# Nanobody replacements against a Pseudomonas DUF4440 protein

The nanobody covered a mixed surface of helix, strand and loop on the Pseudomonas DUF4440 domain-containing protein, where aromatic and aliphatic side chains lay alongside charged ones. All structures and outcomes here were computed, not measured.

Target sequence: MKLKTGLACAALMLLTACGTFKPKSDDQIVTDRGEQRLQALKQGDYEKAYSFMSPTYRATSSLDRFKATVGRGAAMMQDYKVGEAKCEVDTCTLQVSANYHFLDKGARVPTKPMTVPRTNLERWIKVDGDWWFVKID

Starting nanobody: EVQLVESGGGLVQPGGSLRLSCAASGGTSDYFMTGWFRQAPGKEREFVAAIFWSDRSTAYADSVKGRFTISADNSKNTAYLQMNSLKPEDTAVYYCAKVHDPNRFDWGQGTLVTVSS

Backbone model:
Amino acid sequence: MKLKTGLACAALMLLTACGTFKPKSDDQIVTDRGEQRLQALKQGDYEKAYSFMSPTYRATSSLDRFKATVGRGAAMMQDYKVGEAKCEVDTCTLQVSANYHFLDKGARVPTKPMTVPRTNLERWIKVDGDWWFVKID
Amino acid sequence: EVQLVESGGGLVQPGGSLRLSCAASGGTSDYFMTGWFRQAPGKEREFVAAIFWSDRSTAYADSVKGRFTISADNSKNTAYLQMNSLKPEDTAVYYCAKVHDPNRFDWGQGTLVTVSS
């Protein structure tokens, strides 16, 4: 009479822990890229900030020109908040708020540091499956 | 060296309107914004309005939002401040400025606005 070996529980540990993997929506993609661009500007990483500009912009404006124009203004940005993205097919608008701090150190009249609040809608476009920031003229 | 000249100030009754101009001459160069600031007697200079060069967006102090409008005409190198529904607390010397970077402002000499009965 052979002893029945106990059933080894096949511990199929199905780890149901888990991340459900979901593709990002266009809203999330644009929000994330908008955050990355503004963070790059704030950190002075102008090569990275430039890489978010549309292919057309980069074909007609150099990194050096971008630094000389956009980069200097971004250096006054104290903080920013990325708001809601609203996307329609291949265009999105992204709400951005920022505070800019100014101190005129060269003034002969005493000046106090000034804060200028700015809220604007950024425009983003989809080109060949990728989302790009569009500079408004 | 950029020179800025403000004009259009004067005496106006409460509820009236004025349009200030800021004419630039001398240099043109990249700048971050053109702004209007004001200083009332015995007070510190305060922000009023700005227009940003990169995208023409605007910003306003809460005390003037809805009453004042900044604009610019690049062909004339001139910025404007349309001031409507003026109140006695708007009395101040108004200055325009061109801001190039955090350490460099070019200021005008100012124009007086008096709002009084």

Numbering runs sequentially along each chain, without an antibody scheme. The starting nanobody served as the first lead.

## 1. F105Y

The predicted binding outlook for F105Y was positive. In CDR3, Tyr105 kept the phenylalanine's contacts with target Phe102, Leu103 and Asp104 and added a hydrogen bond to the Leu103 backbone. The new hydroxyl plausibly explained the gain, although binder Asp101 also met target Arg72. This variant became the current lead.

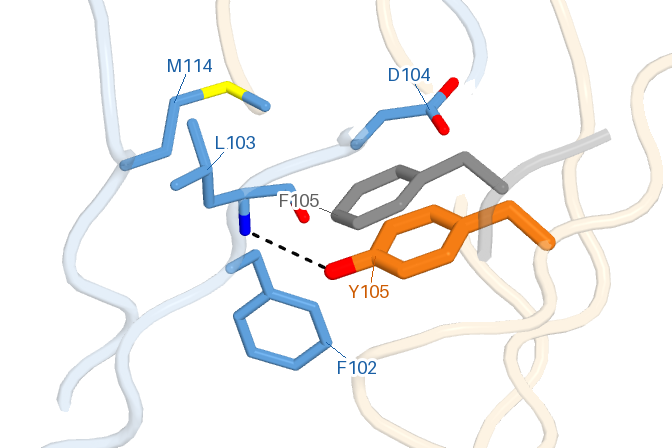
F105Y beside target Phe102, Leu103 and Asp104, with the old side chain gray, the new one orange and target residues blue. Here and below, any dashes link polar atoms that lie close in one sampled model; only those that persist from model to model count as bonds in the text.

## 2. M33I and Y105P

The M33I/Y105P variant was modelled to bind the target better. In CDR1, Ile33 gave up methionine's contact with target Phe102, while Pro105 lost the tyrosine's hydrogen bond but stayed against target Phe102 and Asp104. Binder Phe37 now reached target Phe102 and Val116, and binder Phe52 reached target Tyr100. The shorter side chains may have let these rings settle closer. Both replacements were carried forward, their separate effects unknown.

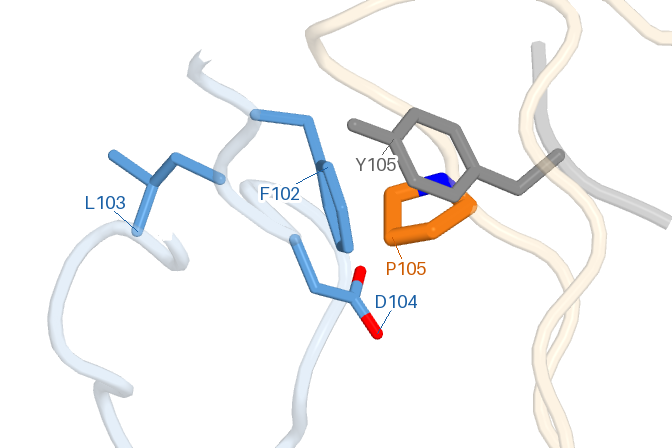
Y105P beside target Phe102, Leu103 and Asp104.

## 3. W53Y

Benchmarked against the current lead, W53Y ranked about equally for predicted binding. Trp53 in CDR2 had only grazed target Asp137, and tyrosine found no consistent partner, suggesting a peripheral position. Binder His100 gained contact with target Arg72, but the lead was unchanged.

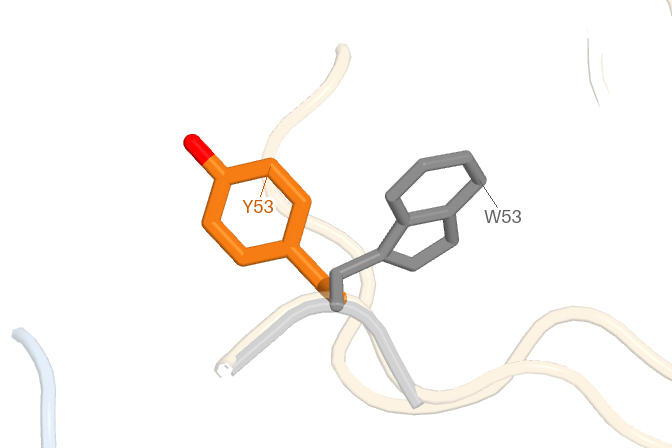
W53Y, with no target residue near enough to draw.

## 4. F52W and S57W

The F52W/S57W variant lost a great deal of predicted affinity. In CDR2, Trp52 still met target Tyr100, Val116 and Arg118, while Trp57 exchanged serine's hydrogen bond to Arg118 for packing. Binder Ser54 also lost its bond to that arginine, and framework Phe37 and Phe47 lost target Val116 and Pro117, respectively. Despite new contacts elsewhere, the added bulk probably disturbed the fit. Neither replacement was kept.

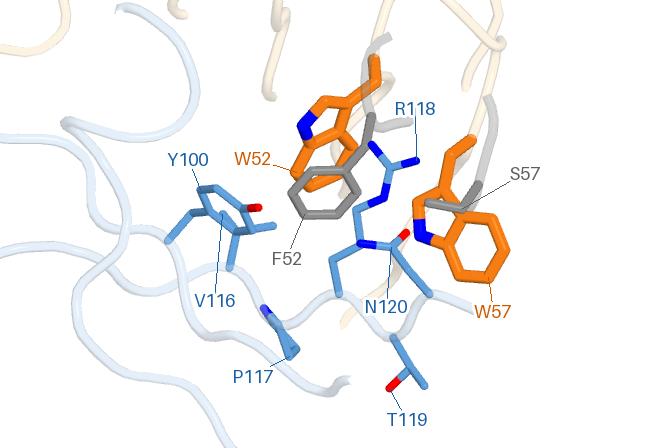
F52W and S57W near target Tyr100, Val116, Pro117 and Arg118.

## 5. H100Q and P105E

For H100Q with P105E, the computed binding outlook was neutral. In CDR3, Gln100 lost histidine's backbone hydrogen bond to target Arg72. Glu105 bonded to the backbone of target Lys105 but sat near the like-charged target Asp104. Binder Arg45 gained a salt bridge to that aspartate as binder Glu44 lost its bridge to target Lys112. Gains and losses appeared to cancel, and the lead stood.

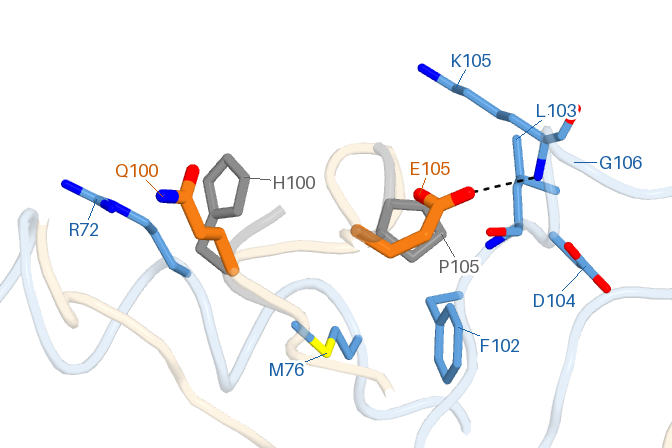
H100Q and P105E near target Arg72, Phe102, Asp104 and Lys105.

## 6. F52W

On its own, F52W was predicted to bind the target far worse. Tryptophan retained the contacts with target Tyr100, Val116 and Arg118, but hydrogen bonds from binder Ser54 to target Arg118 and binder Asp55 to target Asn120 disappeared. The larger ring may have displaced its polar CDR2 neighbours. It caused a large loss even without S57W and was dropped.

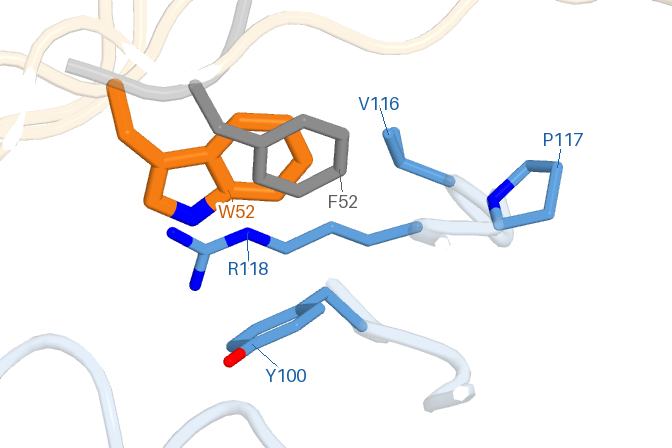
F52W among target Tyr100, Val116, Pro117 and Arg118.

## 7. S54D and P102A

Against the current lead, S54D/P102A ranked higher for predicted binding. In CDR2, Asp54 turned serine's hydrogen bond with target Arg118 into a salt bridge and added a backbone hydrogen bond to target Lys135. In CDR3, Ala102 shed proline's packing against target Met76 and Phe102 but preserved the main-chain bond with target Leu103. Binder Asp30 also gained a backbone bond to target Arg72. Charge pairing was a plausible cause, though neither replacement was tested alone. Both entered the lead.

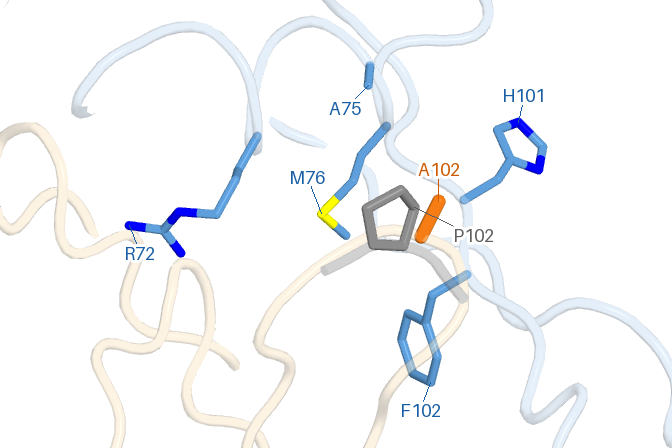
P102A near target Ala75, Met76 and Phe102.

## 8. D54R

The D54R variant suffered a large loss of predicted affinity. It could not be placed reliably on the target, so its contacts were unknown. Reversing the charge would remove the salt bridge to target Arg118 and probably repel both that residue and target Lys135. Binder Asp54 stayed.

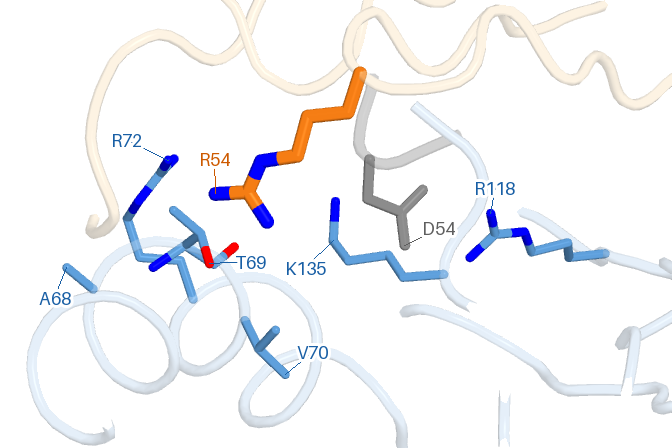
D54R laid onto the earlier design's pose, near target Arg72, Arg118 and Lys135.

## 9. A59V and A102G

The predicted outlook for A59V with A102G was strongly negative. Val59 in CDR2 made fuller contact with target Pro117 than alanine had, and Gly102 kept the main-chain bond to target Leu103, although binder Pro105 lost its packing there. These small changes did not explain so large a drop. Glycine's flexibility or crowding by valine may have contributed, and neither was kept.

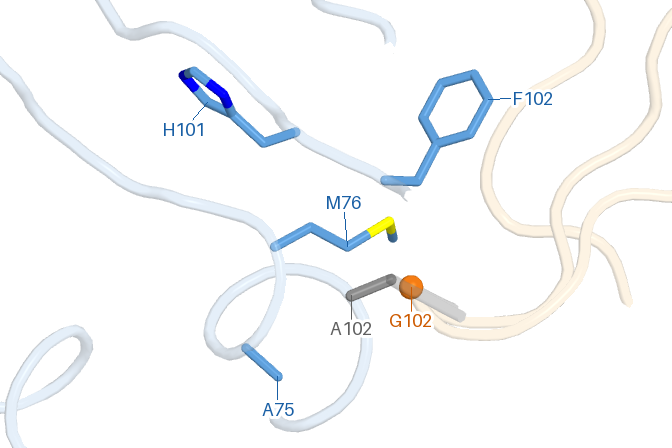
A102G near target Ala75, Met76, His101 and Phe102.

## 10. D55A and D101N

With D55A and D101N, the nanobody was expected to bind worse. Ala55 in CDR2 could not form aspartate's salt bridge to target Arg118. Asn101 in CDR3 remained at the fringe of target Met76 and Phe102, while neighbouring binder His100 lost its backbone bond to target Arg72. Either loss could have mattered, and the lead retained both aspartates.

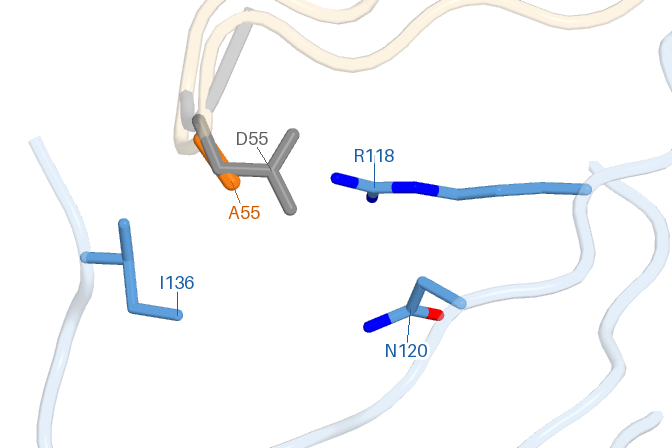
D55A beside target Arg118, Asn120 and Ile136.

## 11. F32M

Compared with the current lead, F32M ranked about level for predicted binding. Met32 in CDR1 held the contacts with target Gly73 and Met76 but not Tyr100, and binder Asp54 lost its backbone bond to target Lys135. A flexible hydrophobic chain seemed an adequate substitute for the ring, but the lead kept Phe32.

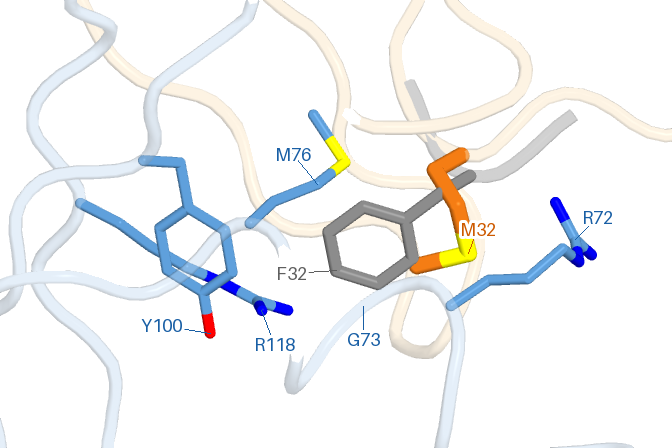
F32M beside target Gly73, Met76 and Tyr100.

## 12. Y31F and I33L

The Y31F/I33L variant roughly kept its predicted affinity. In CDR1, Phe31 lost tyrosine's glancing contact with target Arg72, while Leu33 rested more firmly on target Val116. Backbone bonds from binder Asp54 to target Lys135 and binder His100 to target Arg72 were lost, perhaps offsetting that packing. The pair was not adopted.

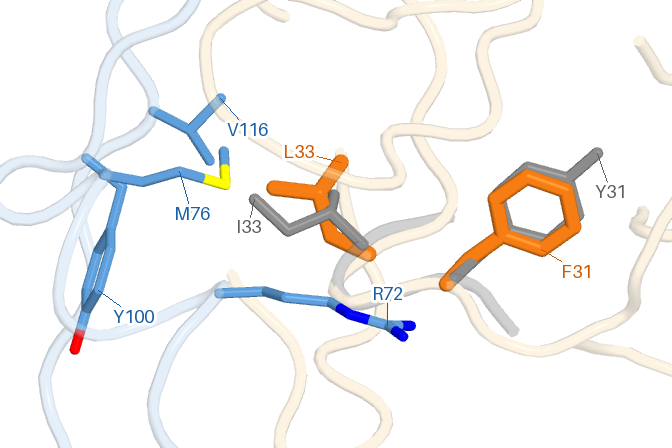
Y31F and I33L near target Arg72, Met76, Tyr100 and Val116.

## 13. F52V

The computed binding outlook for F52V was strongly negative. Valine still touched target Arg118 but no longer reached Tyr100 or Val116, and binder Phe37 also lost target Val116. With tryptophan disfavored too, this CDR2 site appeared to need a particular size and shape as well as hydrophobicity. Phe52 remained in the lead.

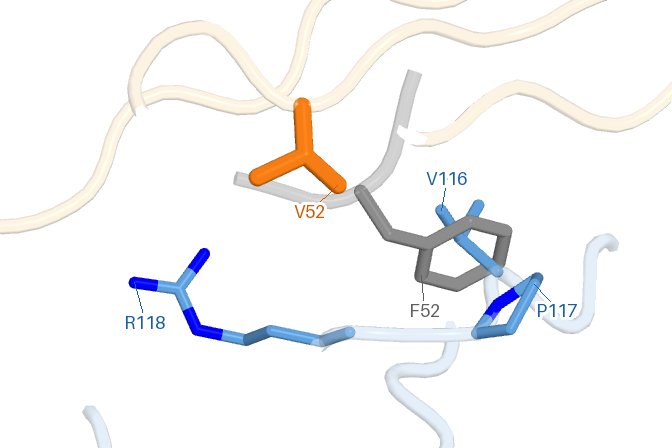
F52V near target Val116, Pro117 and Arg118, with the old binder laid onto the new pose.

## 14. D101R and N103V

The D101R/N103V variant was modelled as a worse binder. In CDR3, Arg101 found no stable partner, and Val103 lost asparagine's contact with target Lys105. Backbone bonds from binder His100 to target Arg72 and binder Ala102 to target Leu103 disappeared, suggesting a less well seated loop. New framework contacts with target Asp104 and Lys105 apparently did not compensate, and the variant was set aside.

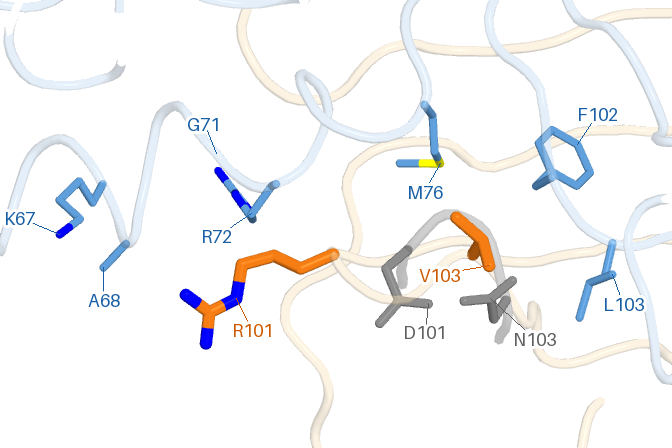
D101R and N103V near target Arg72, Met76, Phe102 and Leu103.

## 15. A102Q

Benchmarked against the current lead, A102Q ranked about the same for predicted binding. Glutamine added contact with target Ala75 and preserved the main-chain bond to target Leu103. This CDR3 position seemed to have room for a longer side chain without rewarding it, so alanine stayed.

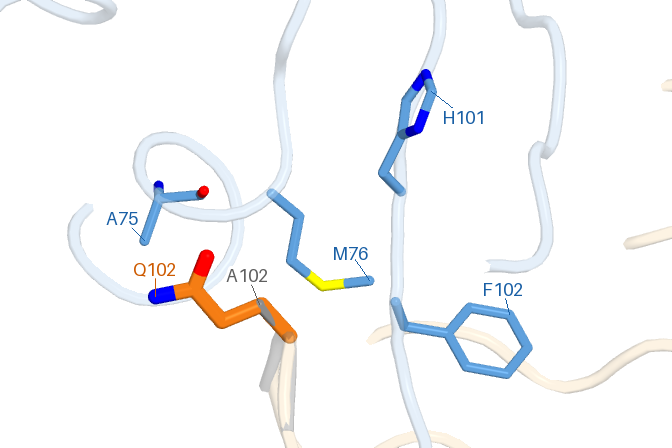
A102Q beside target Ala75, Met76, His101 and Phe102.

## 16. D55W and D101F

The D55W/D101F variant lost predicted affinity heavily. Binder Trp55 traded the salt bridge with target Arg118 for contact with target Phe133 and Lys135, while binder Phe101 lay against target Arg72 and Gly73. The pose shifted, and backbone bonds to target Arg72 and Leu103 were lost. The added aromatic packing seemed a poor exchange for these polar links, and neither replacement was kept.

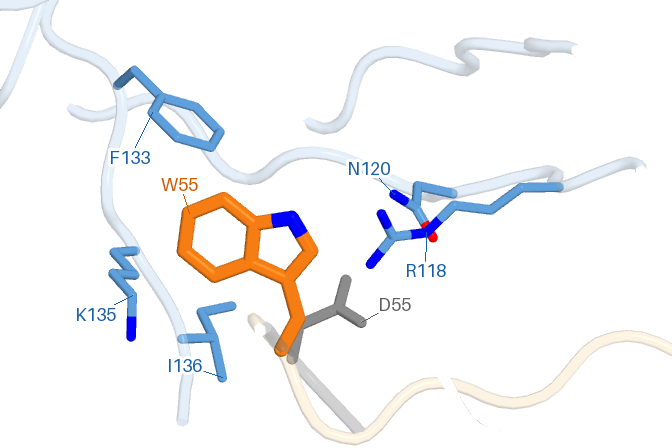
D55W near target Arg118, Phe133 and Lys135.

## 17. F52D and R104V

For F52D with R104V, the predicted outlook was strongly negative. No dependable bound arrangement emerged. Binder Arg104 in CDR3 had only brushed target Leu103, whereas binder Phe52 had lain against target Tyr100, Val116 and Arg118. Putting a small charged group in the ring's place was the likelier cause, given the other replacements there, but it was not isolated. The lead was unchanged.

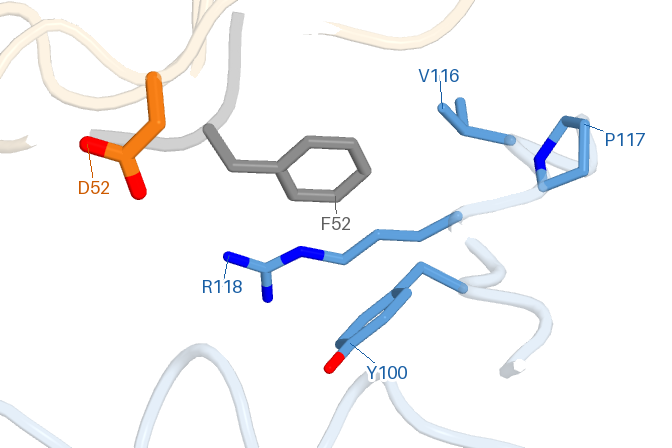
F52D laid onto the earlier design's pose, beside target Tyr100, Val116 and Arg118.

## 18. D30G and V99G

The D30G/V99G variant was predicted to bind the target worse. Gly30 in CDR1 kept the backbone bond to target Arg72 but lost the salt bridge. Gly99 in CDR3 gave up most of valine's contact with target Met76 and Phe102, and binder Ala102 lost its bond to target Leu103. Both the missing side chains and looser loops could have contributed. Neither glycine was carried forward.

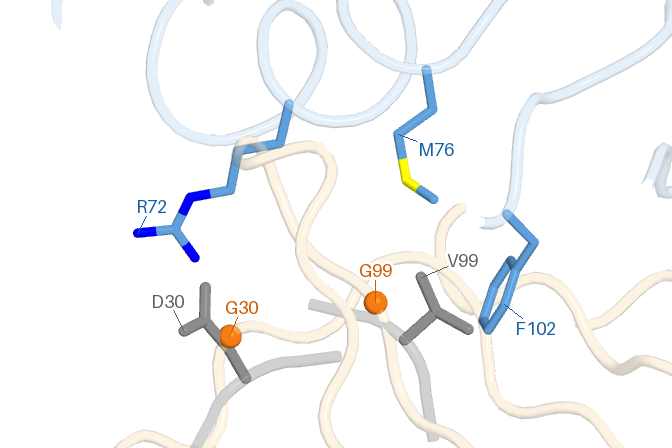
D30G and V99G near target Arg72, Met76 and Phe102.

## The best design and what the target favors

Variant 7 was the best overall. It carried M33I, S54D, P102A and F105P, and its predicted binding was far better than that of the start, with a confidently modelled interface.

Final nanobody: EVQLVESGGGLVQPGGSLRLSCAASGGTSDYFITGWFRQAPGKEREFVAAIFWDDRSTAYADSVKGRFTISADNSKNTAYLQMNSLKPEDTAVYYCAKVHDANRPDWGQGTLVTVSS

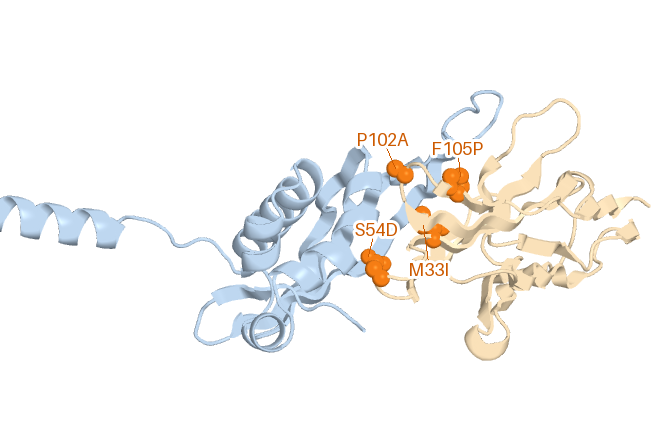
The final complex, with the target pale blue, the binder pale orange and side chains that differ from the start as orange spheres.

The predictions favored hydrophobic packing supported by acidic side chains. Binder Phe32 and Val99 covered target Met76, while framework Phe37, Phe47 and Trp107, which were never varied, together covered target Phe102, Met114, Val116 and Pro117. The clearest preference was for phenylalanine at binder position 52, whereas position 32 also accepted methionine. Binder Asp54 and Asp55 paired with target Arg118, binder Asp30 with target Arg72, and binder Glu44 with target Lys112. In CDR3, Pro105 suited the surface around target Phe102, and either alanine or glutamine at binder position 102 supported the main-chain bond to target Leu103.

The predictions argued against a larger or smaller side chain at binder position 52 and a positive charge at 54. On the less certain evidence of paired replacements, they also disfavored removing the aspartates at binder positions 30, 55 and 101, or placing glycine at 99 or 102.